Interviewer: The target is a helix-turn-helix domain-containing protein from Gracilimonas, possibly just one domain of it: MKYDAELLEATSIVIRRLREEKGFSQEELAAQSGLSRSMIDRTERRERLPSLDVFLKLAPALETKASAIVSLIEKELEKKEGD

The starting nanobody, numbered sequentially along its chain, is: QVQLQESGGGLVQPGGSLRLSCIASGRTFSLQRMGWFRQVPGKERTFVSGIYLESGRTYYVNSVKGRFTISRDRAKNTVYLQMNSLKPEDTAVYYCAAYDREVKYRYWGQGTQVTVSS

This is the structural model for those sequences.
């Protein structure tokens, strides 16, 4: 499946959480990361899975590394399985 | 705990310039970022520009890049927005905002009107 529903949901949860932890609106994060606001909104609405280059742009704005974001997504996926 | 006071708004012709100021007072030591939002009547408040107070790193919404410049004076707890090449679509109430990283809270000023009209 190109867009696994569990992966879309886990990614949405992690991106929204990190954005809110930094006190960003979607538009503010878009400006900080050089992405469109639509890209962030669609990610959080589980309509799109970010590509690697999108994660690489988000990570500095969220004061972390792309690998750390992916690790958090993996942890969200484990919660759904371990429950 | 933090009060923000904007100034510098007014009426200007298209193509003109204005400089907004925002002074932060109170418990300002944990403020991470300050910036500007704007609101047109009947619409939601939208982001314009921000600056990290320690590093000076800036960021902008695309529609103002190259026309607006945000800066700060750390000694005065003040942030400025230099607005050049103003267009009628820049007409709005401009709000200063400050984000406190320690309490994770965004403070707002009362706003200053900017009107760009011939």
């Amino acid at each position: 499946m190109k867009y696994d529903a569990e992966l879309l949901e886990a990614t949405s949860i992690v991106i929204r959480r990190l954005r809110e932890e930094k006190g960003f609106s979607q538009e503010e994060l878009a400006a900080q990361s050089g992405l469109s606001r639509s890209m962030i909104d669609r990610t959080e609405r589980r309509e799109r899975l970010p590509s690697l280059d999108v994660f690489l742009k988000l990570a500095p704005a969220l004061e972390t590394k792309a690998s750390a974001i992916v690790s958090l997504i993996e942890k969200e996926l484990e919660k759904k399985e371990g429950d | 705990q933090v009060q923000l006071q904007e100034s510098g708004g007014g009426l200007v012709q298209p193509g003109g310039s204005l400089r907004l100021s925002c002074i932060a007072s109170g418990r300002t030591f944990s403020l991470q970022r300050m910036g500007w939002f704007r609101q047109v009547p009947g619409k939601e408040r939208t982001f314009v520009s921000g600056i990290y107070l320690e590093s000076g790193r800036t960021y902008y919404v695309n529609s103002v890049k190259g026309r607006f410049t945000i800066s700060r004076d750390r000694a005065k707890n003040t942030v400025y927005l230099q607005m050049n090449s103003l267009k009628p679509e820049d007409t709005a109430v401009y709000y200063c905002a400050a984000y406190d990283r320690e309490v994770k809270y965004r403070y707002w000023g009362q706003g200053t009107q900017v009107t760009v009209s011939s």

Designer: All structures here are computer models, and every effect on binding is predicted from them rather than measured.

Interviewer: The first variant makes two mutations in the binder's CDR3, Y99W and V103T. Y99 hydrogen-bonds to the backbone of target E21 and rests against K22 and G23, while V103 has no steady contact. How would you characterise the outcome?

Designer: Predicted binding improves greatly. W99 loses the hydrogen bond but still lies against target K22 and G23, and T103 makes no lasting contact. The broader tryptophan ring may cover that stretch better, though neither mutation is tried alone. Both carry forward into the reference, the best design so far.

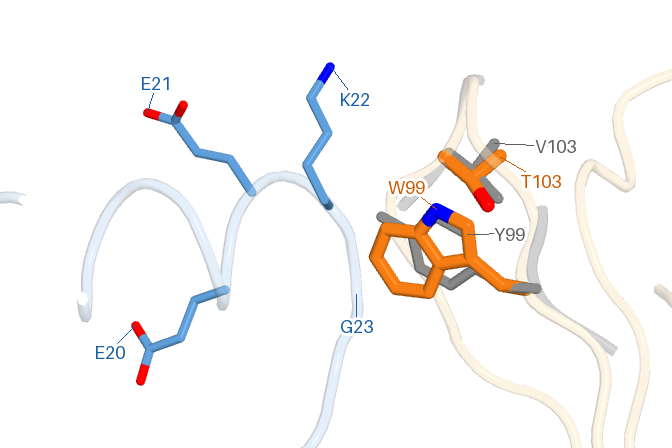
Y99W and V103T beside target E20 to G23, with old side chains gray, new ones orange and target residues blue. Each close-up shows one of several predicted models, with close polar atoms joined by dashes; the text follows the consensus of the predictions, so the two can differ.

Interviewer: In CDR1, R33 hydrogen-bonds to the backbone of target K22 and G23, touches F24 and forms a salt bridge with E28. In CDR2, Y59 hydrogen-bonds to target E28 and lies against E28, A31 and Q32. With R33F and Y59N swapped in, does the binder hold on differently?

Designer: Yes, its predicted hold is far weaker, and no reliable binding position emerges. Phenylalanine has neither arginine's charge nor its hydrogen-bond donors, and asparagine lacks tyrosine's reach. Either loss could be responsible.

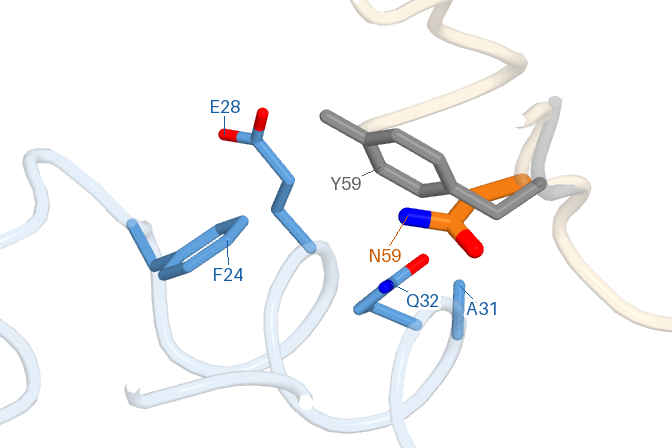
Y59N overlaid on the earlier design's pose, near target F24, E28, A31 and Q32.

Interviewer: The binder's own Q32, in CDR1, hydrogen-bonds to target E63. Does Q32Y reduce binding?

Designer: Yes, predicted binding falls sharply, and the model cannot place the binder with confidence. Tyrosine can donate a hydrogen bond too, but its rigid ring probably cannot put the donor where glutamine does.

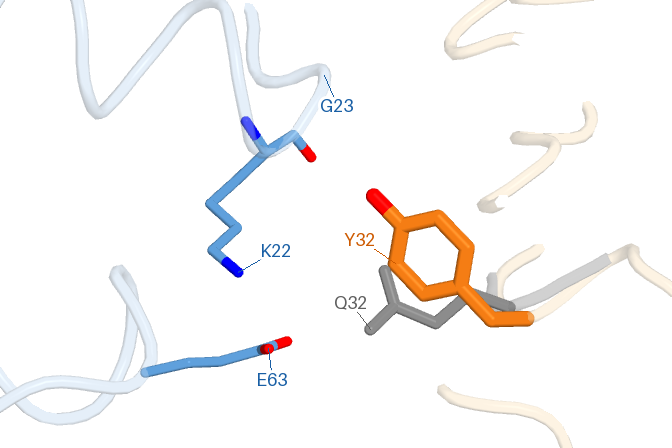
Q32Y overlaid on the earlier design's pose, near target K22, G23 and E63.

Interviewer: Y59T alone replaces the tyrosine lying on target E28, A31 and Q32. My colleague thinks it binds more poorly than the reference. Is that true?

Designer: The prediction agrees, by a wide margin, and gives no dependable arrangement of the complex. Threonine keeps a hydroxyl, but on a much shorter side chain. Tyrosine probably works by covering the target's helix while holding its hydroxyl within reach of E28.

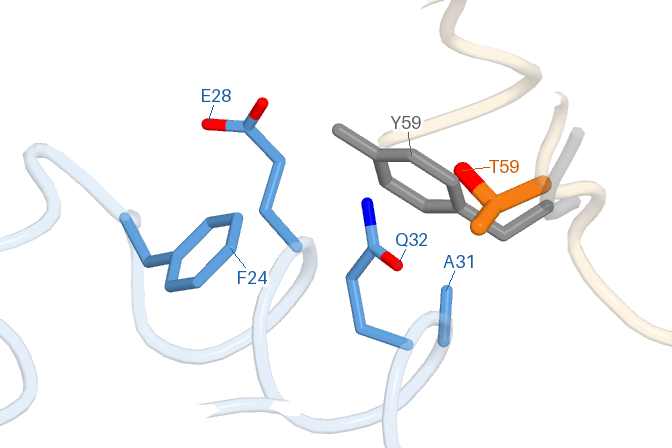
Y59T with target F24, E28, A31 and Q32.

Interviewer: R57, in CDR2, only grazes target Q32. Does R57M raise, lower or preserve binding?

Designer: It raises predicted binding, and M57 joins the reference. Methionine settles against target Q32. An uncharged, hydrophobic side chain may suit this spot better than an arginine whose charge has no evident partner.

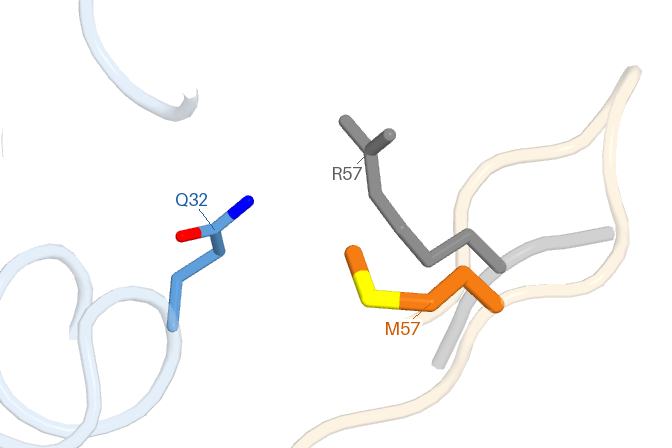
R57M beside target Q32.

Interviewer: In the reference, Y52 of CDR2 touches target Q32 and hydrogen-bonds to it, while Y59 bonds to target E28. What is the outcome of Y52F with Y59W?

Designer: Predicted binding is badly impaired, with no trustworthy placement. Both positions stay aromatic, but both lose their hydroxyls, and tryptophan adds bulk. Rings alone may be insufficient, although the two effects cannot be separated.

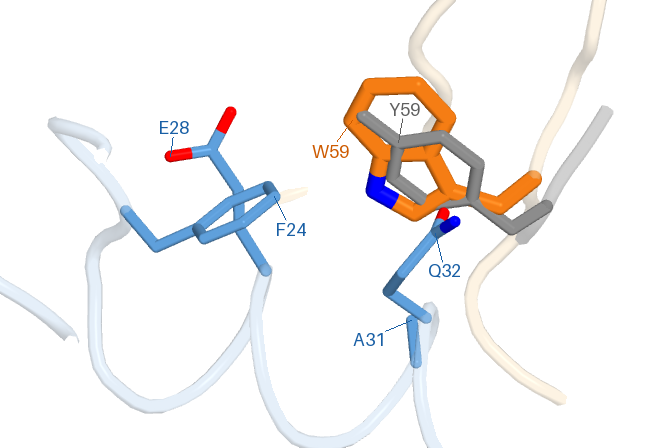
Y59W with target F24, E28, A31 and Q32.

Interviewer: K104, in CDR3, just brushes target E21. If we swap in K104D, does the hold change?

Designer: Yes, the binder is expected to hold far less well, and its position becomes uncertain. So faint a contact does not explain that. A plausible cause is charge reversal, since aspartate would sit near the target's acidic E20 and E21.

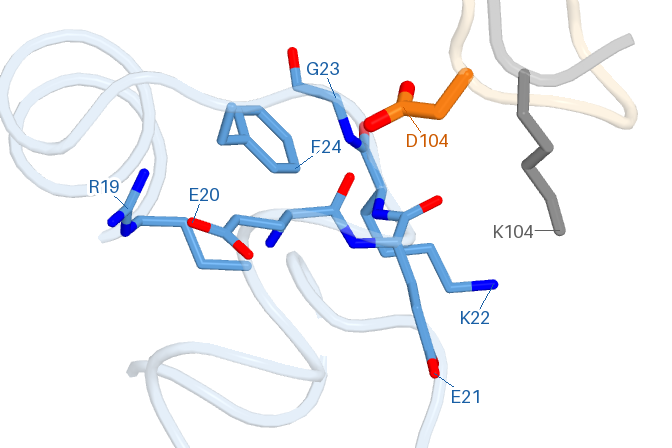
K104D overlaid on the earlier design's pose, near target R19 to F24.

Interviewer: Another variant combines Y52H and K104R, replacing the tyrosine bonded to target Q32 and the lysine at the fringe of target E21. Does it reduce binding?

Designer: Yes, greatly, according to the prediction. Yet H52 still touches and hydrogen-bonds to target Q32, and R104 brushes E21 as lysine does. Elsewhere, the binder's M57 loses its contact with target Q32. The smaller ring may support its neighbours less well, but the contacts hardly explain so large a drop, and either mutation could contribute.

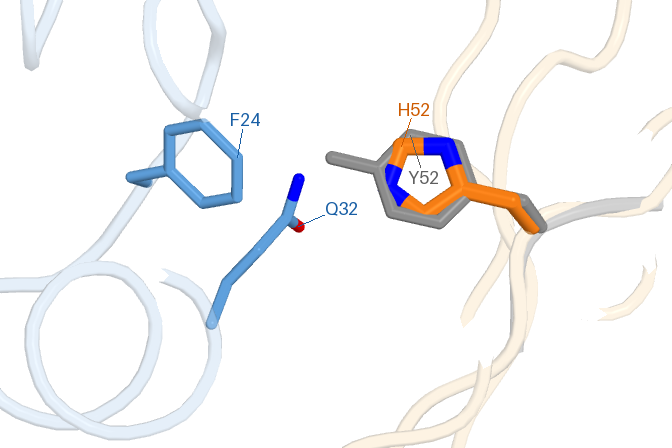
Y52H with target F24 and Q32.

Interviewer: R33M and Y59H replace two residues that engage target E28, the arginine also bonding to the backbone of K22 and G23. My colleague expects poorer binding than the reference. Do you?

Designer: Yes, the predicted binding is much poorer, and the model finds no convincing fit. Methionine is long and flexible but cannot form a salt bridge, while histidine is shorter than tyrosine. Together they probably leave target E28 short of partners.

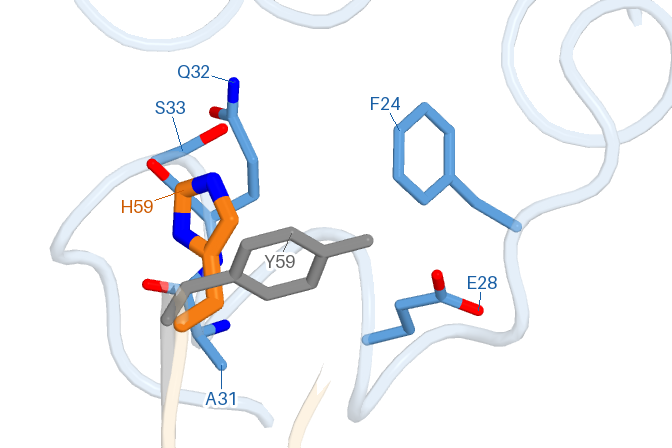
Y59H overlaid on the earlier design's pose, near target F24, E28, A31, Q32 and S33.

Interviewer: M57 rests against target Q32. Does M57L raise, lower or preserve binding?

Designer: It preserves predicted binding, and the reference keeps methionine. L57 makes only glancing contact with target Q32, so close packing there seems dispensable. The earlier gain may owe more to replacing arginine with something hydrophobic.

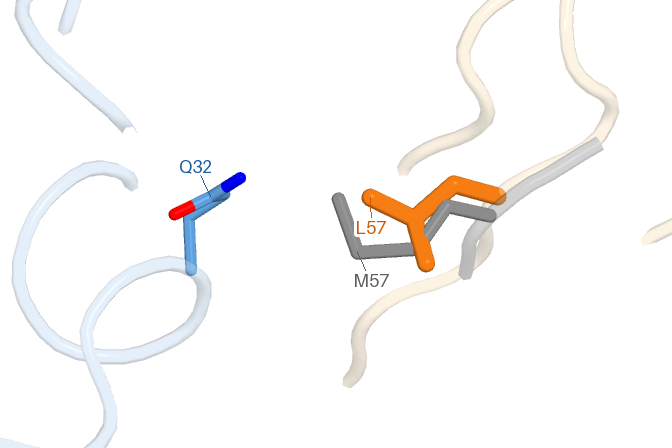
M57L beside target Q32.

Interviewer: Now take R33L with Y59N. These replace the arginine gripping target K22, G23 and E28, and the tyrosine covering E28, A31 and Q32. How would you describe the outcome?

Designer: Predicted binding is severely impaired, with no well-defined complex. Leucine offers no polar group to the target's backbone or acid, and asparagine covers little surface. Since R33 only changes alongside Y59, its own importance is inferred from its contacts.

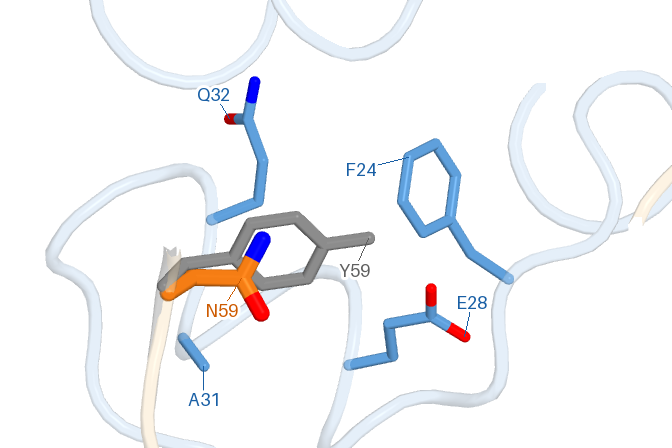
Y59N overlaid on the earlier design's pose, near target F24, E28, A31 and Q32.

Interviewer: R106, in CDR3, hydrogen-bonds to the backbone of target G23 and forms a salt bridge with E28. Does the binder hold on differently with R106V?

Designer: Yes, it loses much of its predicted hold and has no reliable position on the target. Short, nonpolar valine can make neither interaction. Arginine's reach and charge probably matter because they tie the target's loop and helix to a single side chain.

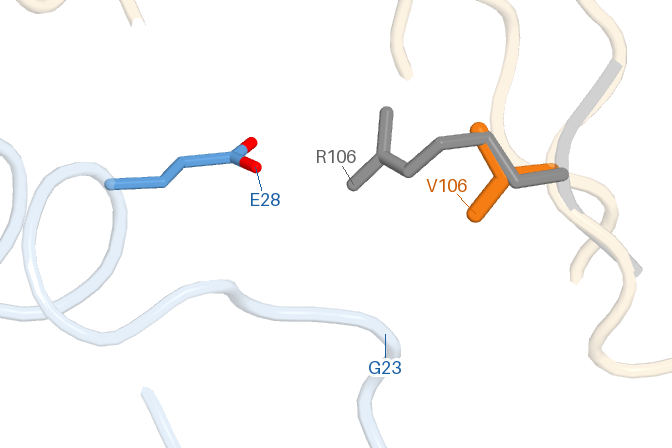
R106V overlaid on the earlier design's pose, near target G23 and E28.

Interviewer: Back to the binder's Q32 and its hydrogen bond to target E63. Does Q32N reduce binding?

Designer: Yes, the computed loss is large. N32 scarcely reaches target E63, and the hydrogen bond is gone. Asparagine has the same amide on a chain one carbon shorter. Taken with the tyrosine result, this suggests the donor must be precisely positioned.

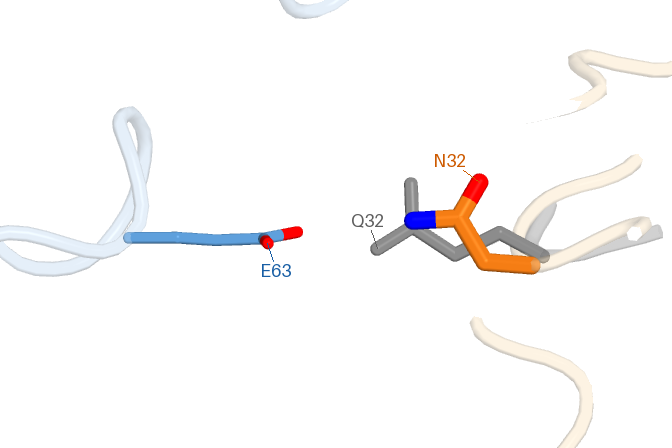
Q32N beside target E63.

Interviewer: Y52M alone replaces the ring that touches and hydrogen-bonds to target Q32. Is my colleague right that it binds more poorly than the reference?

Designer: Yes, far more poorly in the model. M52 only skims target Q32 and E63. The binder also loses M57's contact with target Q32 and a salt bridge that R101, in CDR3, makes with target E63 in the reference. Tyrosine therefore seems to help organise the surrounding interface as well as making its own bond.

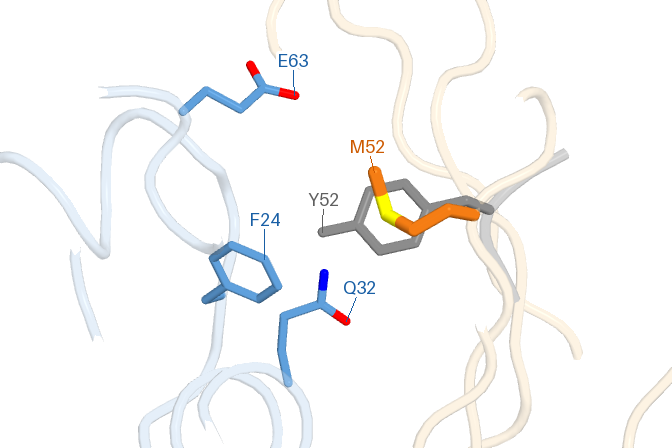
Y52M with target F24, Q32 and E63.

Interviewer: Y52R with Y59F changes the tyrosines bonded to target Q32 and E28, respectively. Does that raise, lower or preserve binding?

Designer: It lowers predicted binding substantially. R52 hydrogen-bonds to target Q32 and gains a salt bridge with E63, but the binder's R101 loses its bridge to that glutamate, and M57 loses its contact. F59 stays on target A31 and Q32 but no longer engages E28. The new bridge apparently just replaces an existing one while other contacts disappear, though neither mutation can be blamed alone.

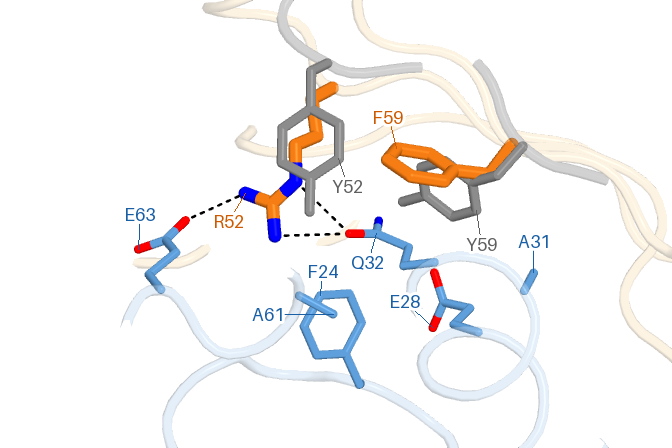
Y59F and Y52R with target F24, E28, A31, Q32, A61 and E63.

Interviewer: Y59 and R106 both bond to target E28, and R106 also reaches the backbone of G23. What is the outcome of Y59F with R106T?

Designer: Predicted binding is heavily impaired, and the model settles on no dependable placement. Phenylalanine lacks the hydroxyl, and threonine lacks arginine's length and charge. Losing two partners of target E28 at once is the likely cause.

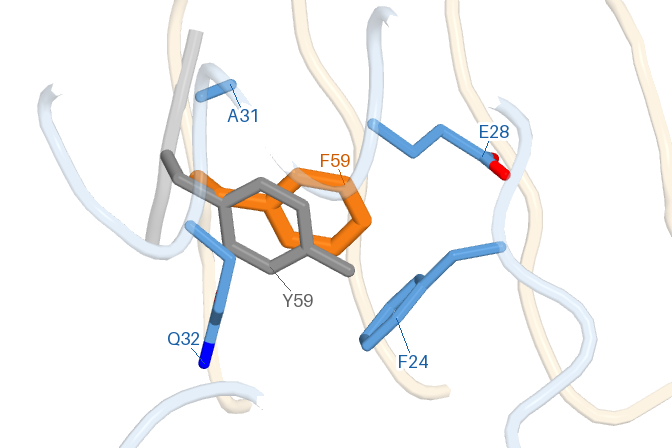
Y59F with target F24, E28, A31 and Q32.

Interviewer: If we swap in M57F, replacing the methionine against target Q32, does the binder hold on differently?

Designer: Not really. Its predicted hold is about the same, so methionine stays. F57 also rests against target Q32. With methionine, leucine and phenylalanine all comparable, this position appears tolerant of different hydrophobic shapes.

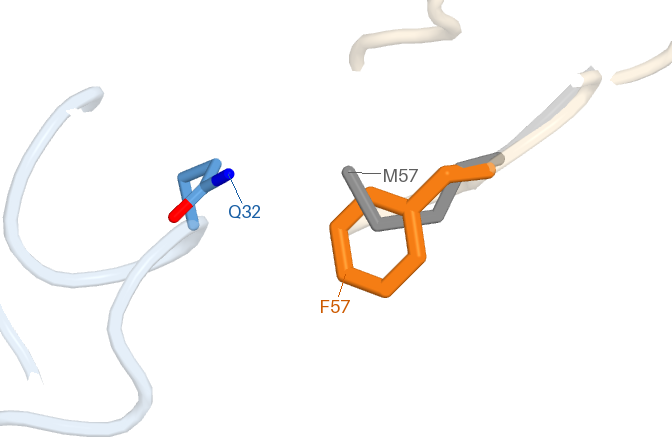
M57F beside target Q32.

Interviewer: Which design is best overall?

Designer: The one carrying Y99W, V103T and R57M. It has a confidently modelled interface and is predicted to bind far better than the starting nanobody. Its sequence is: QVQLQESGGGLVQPGGSLRLSCIASGRTFSLQRMGWFRQVPGKERTFVSGIYLESGMTYYVNSVKGRFTISRDRAKNTVYLQMNSLKPEDTAVYYCAAWDRETKYRYWGQGTQVTVSS

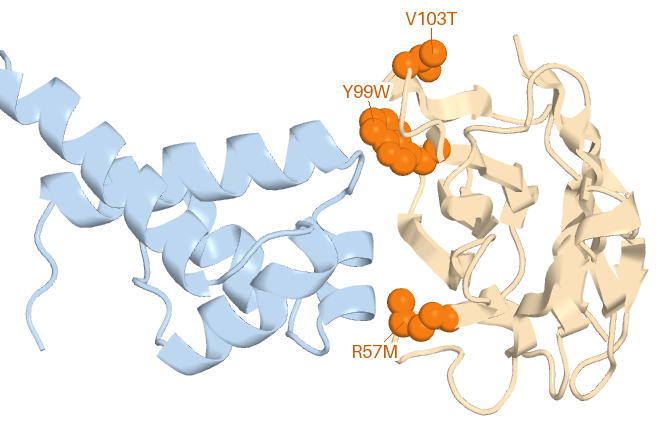
The final complex, with the target pale blue, the binder pale orange and the side chains that differ from the start as orange spheres.

Interviewer: What does this target want from a binder?

Designer: The predictions favor a polar network around target E28 and the nearby backbone of K22 and G23. Binder arginines at 33 and 106 supply positive charge and backbone hydrogen bonds, while tyrosine at 59 supplies a hydroxyl for E28 and a ring against the helix. Framework F47, never varied here, lies against target E27, E28 and A31 and bonds to E27 through its backbone.

Target E63 pairs with a full-length glutamine at binder position 32 and with R101. Target Q32 is best met by tyrosine at 52, with a hydrophobic residue at 57 whose exact shape matters little. Tryptophan at 99 covers target K22 and G23, and is favored together with threonine at 103.

The predictions argue against shortening the side chains that reach the target's glutamates, removing their charges or hydrogen-bond donors, or putting an acid at binder position 104. Even replacements that look conservative fare badly in this network, and a new salt bridge is of doubtful value when existing contacts are lost with it.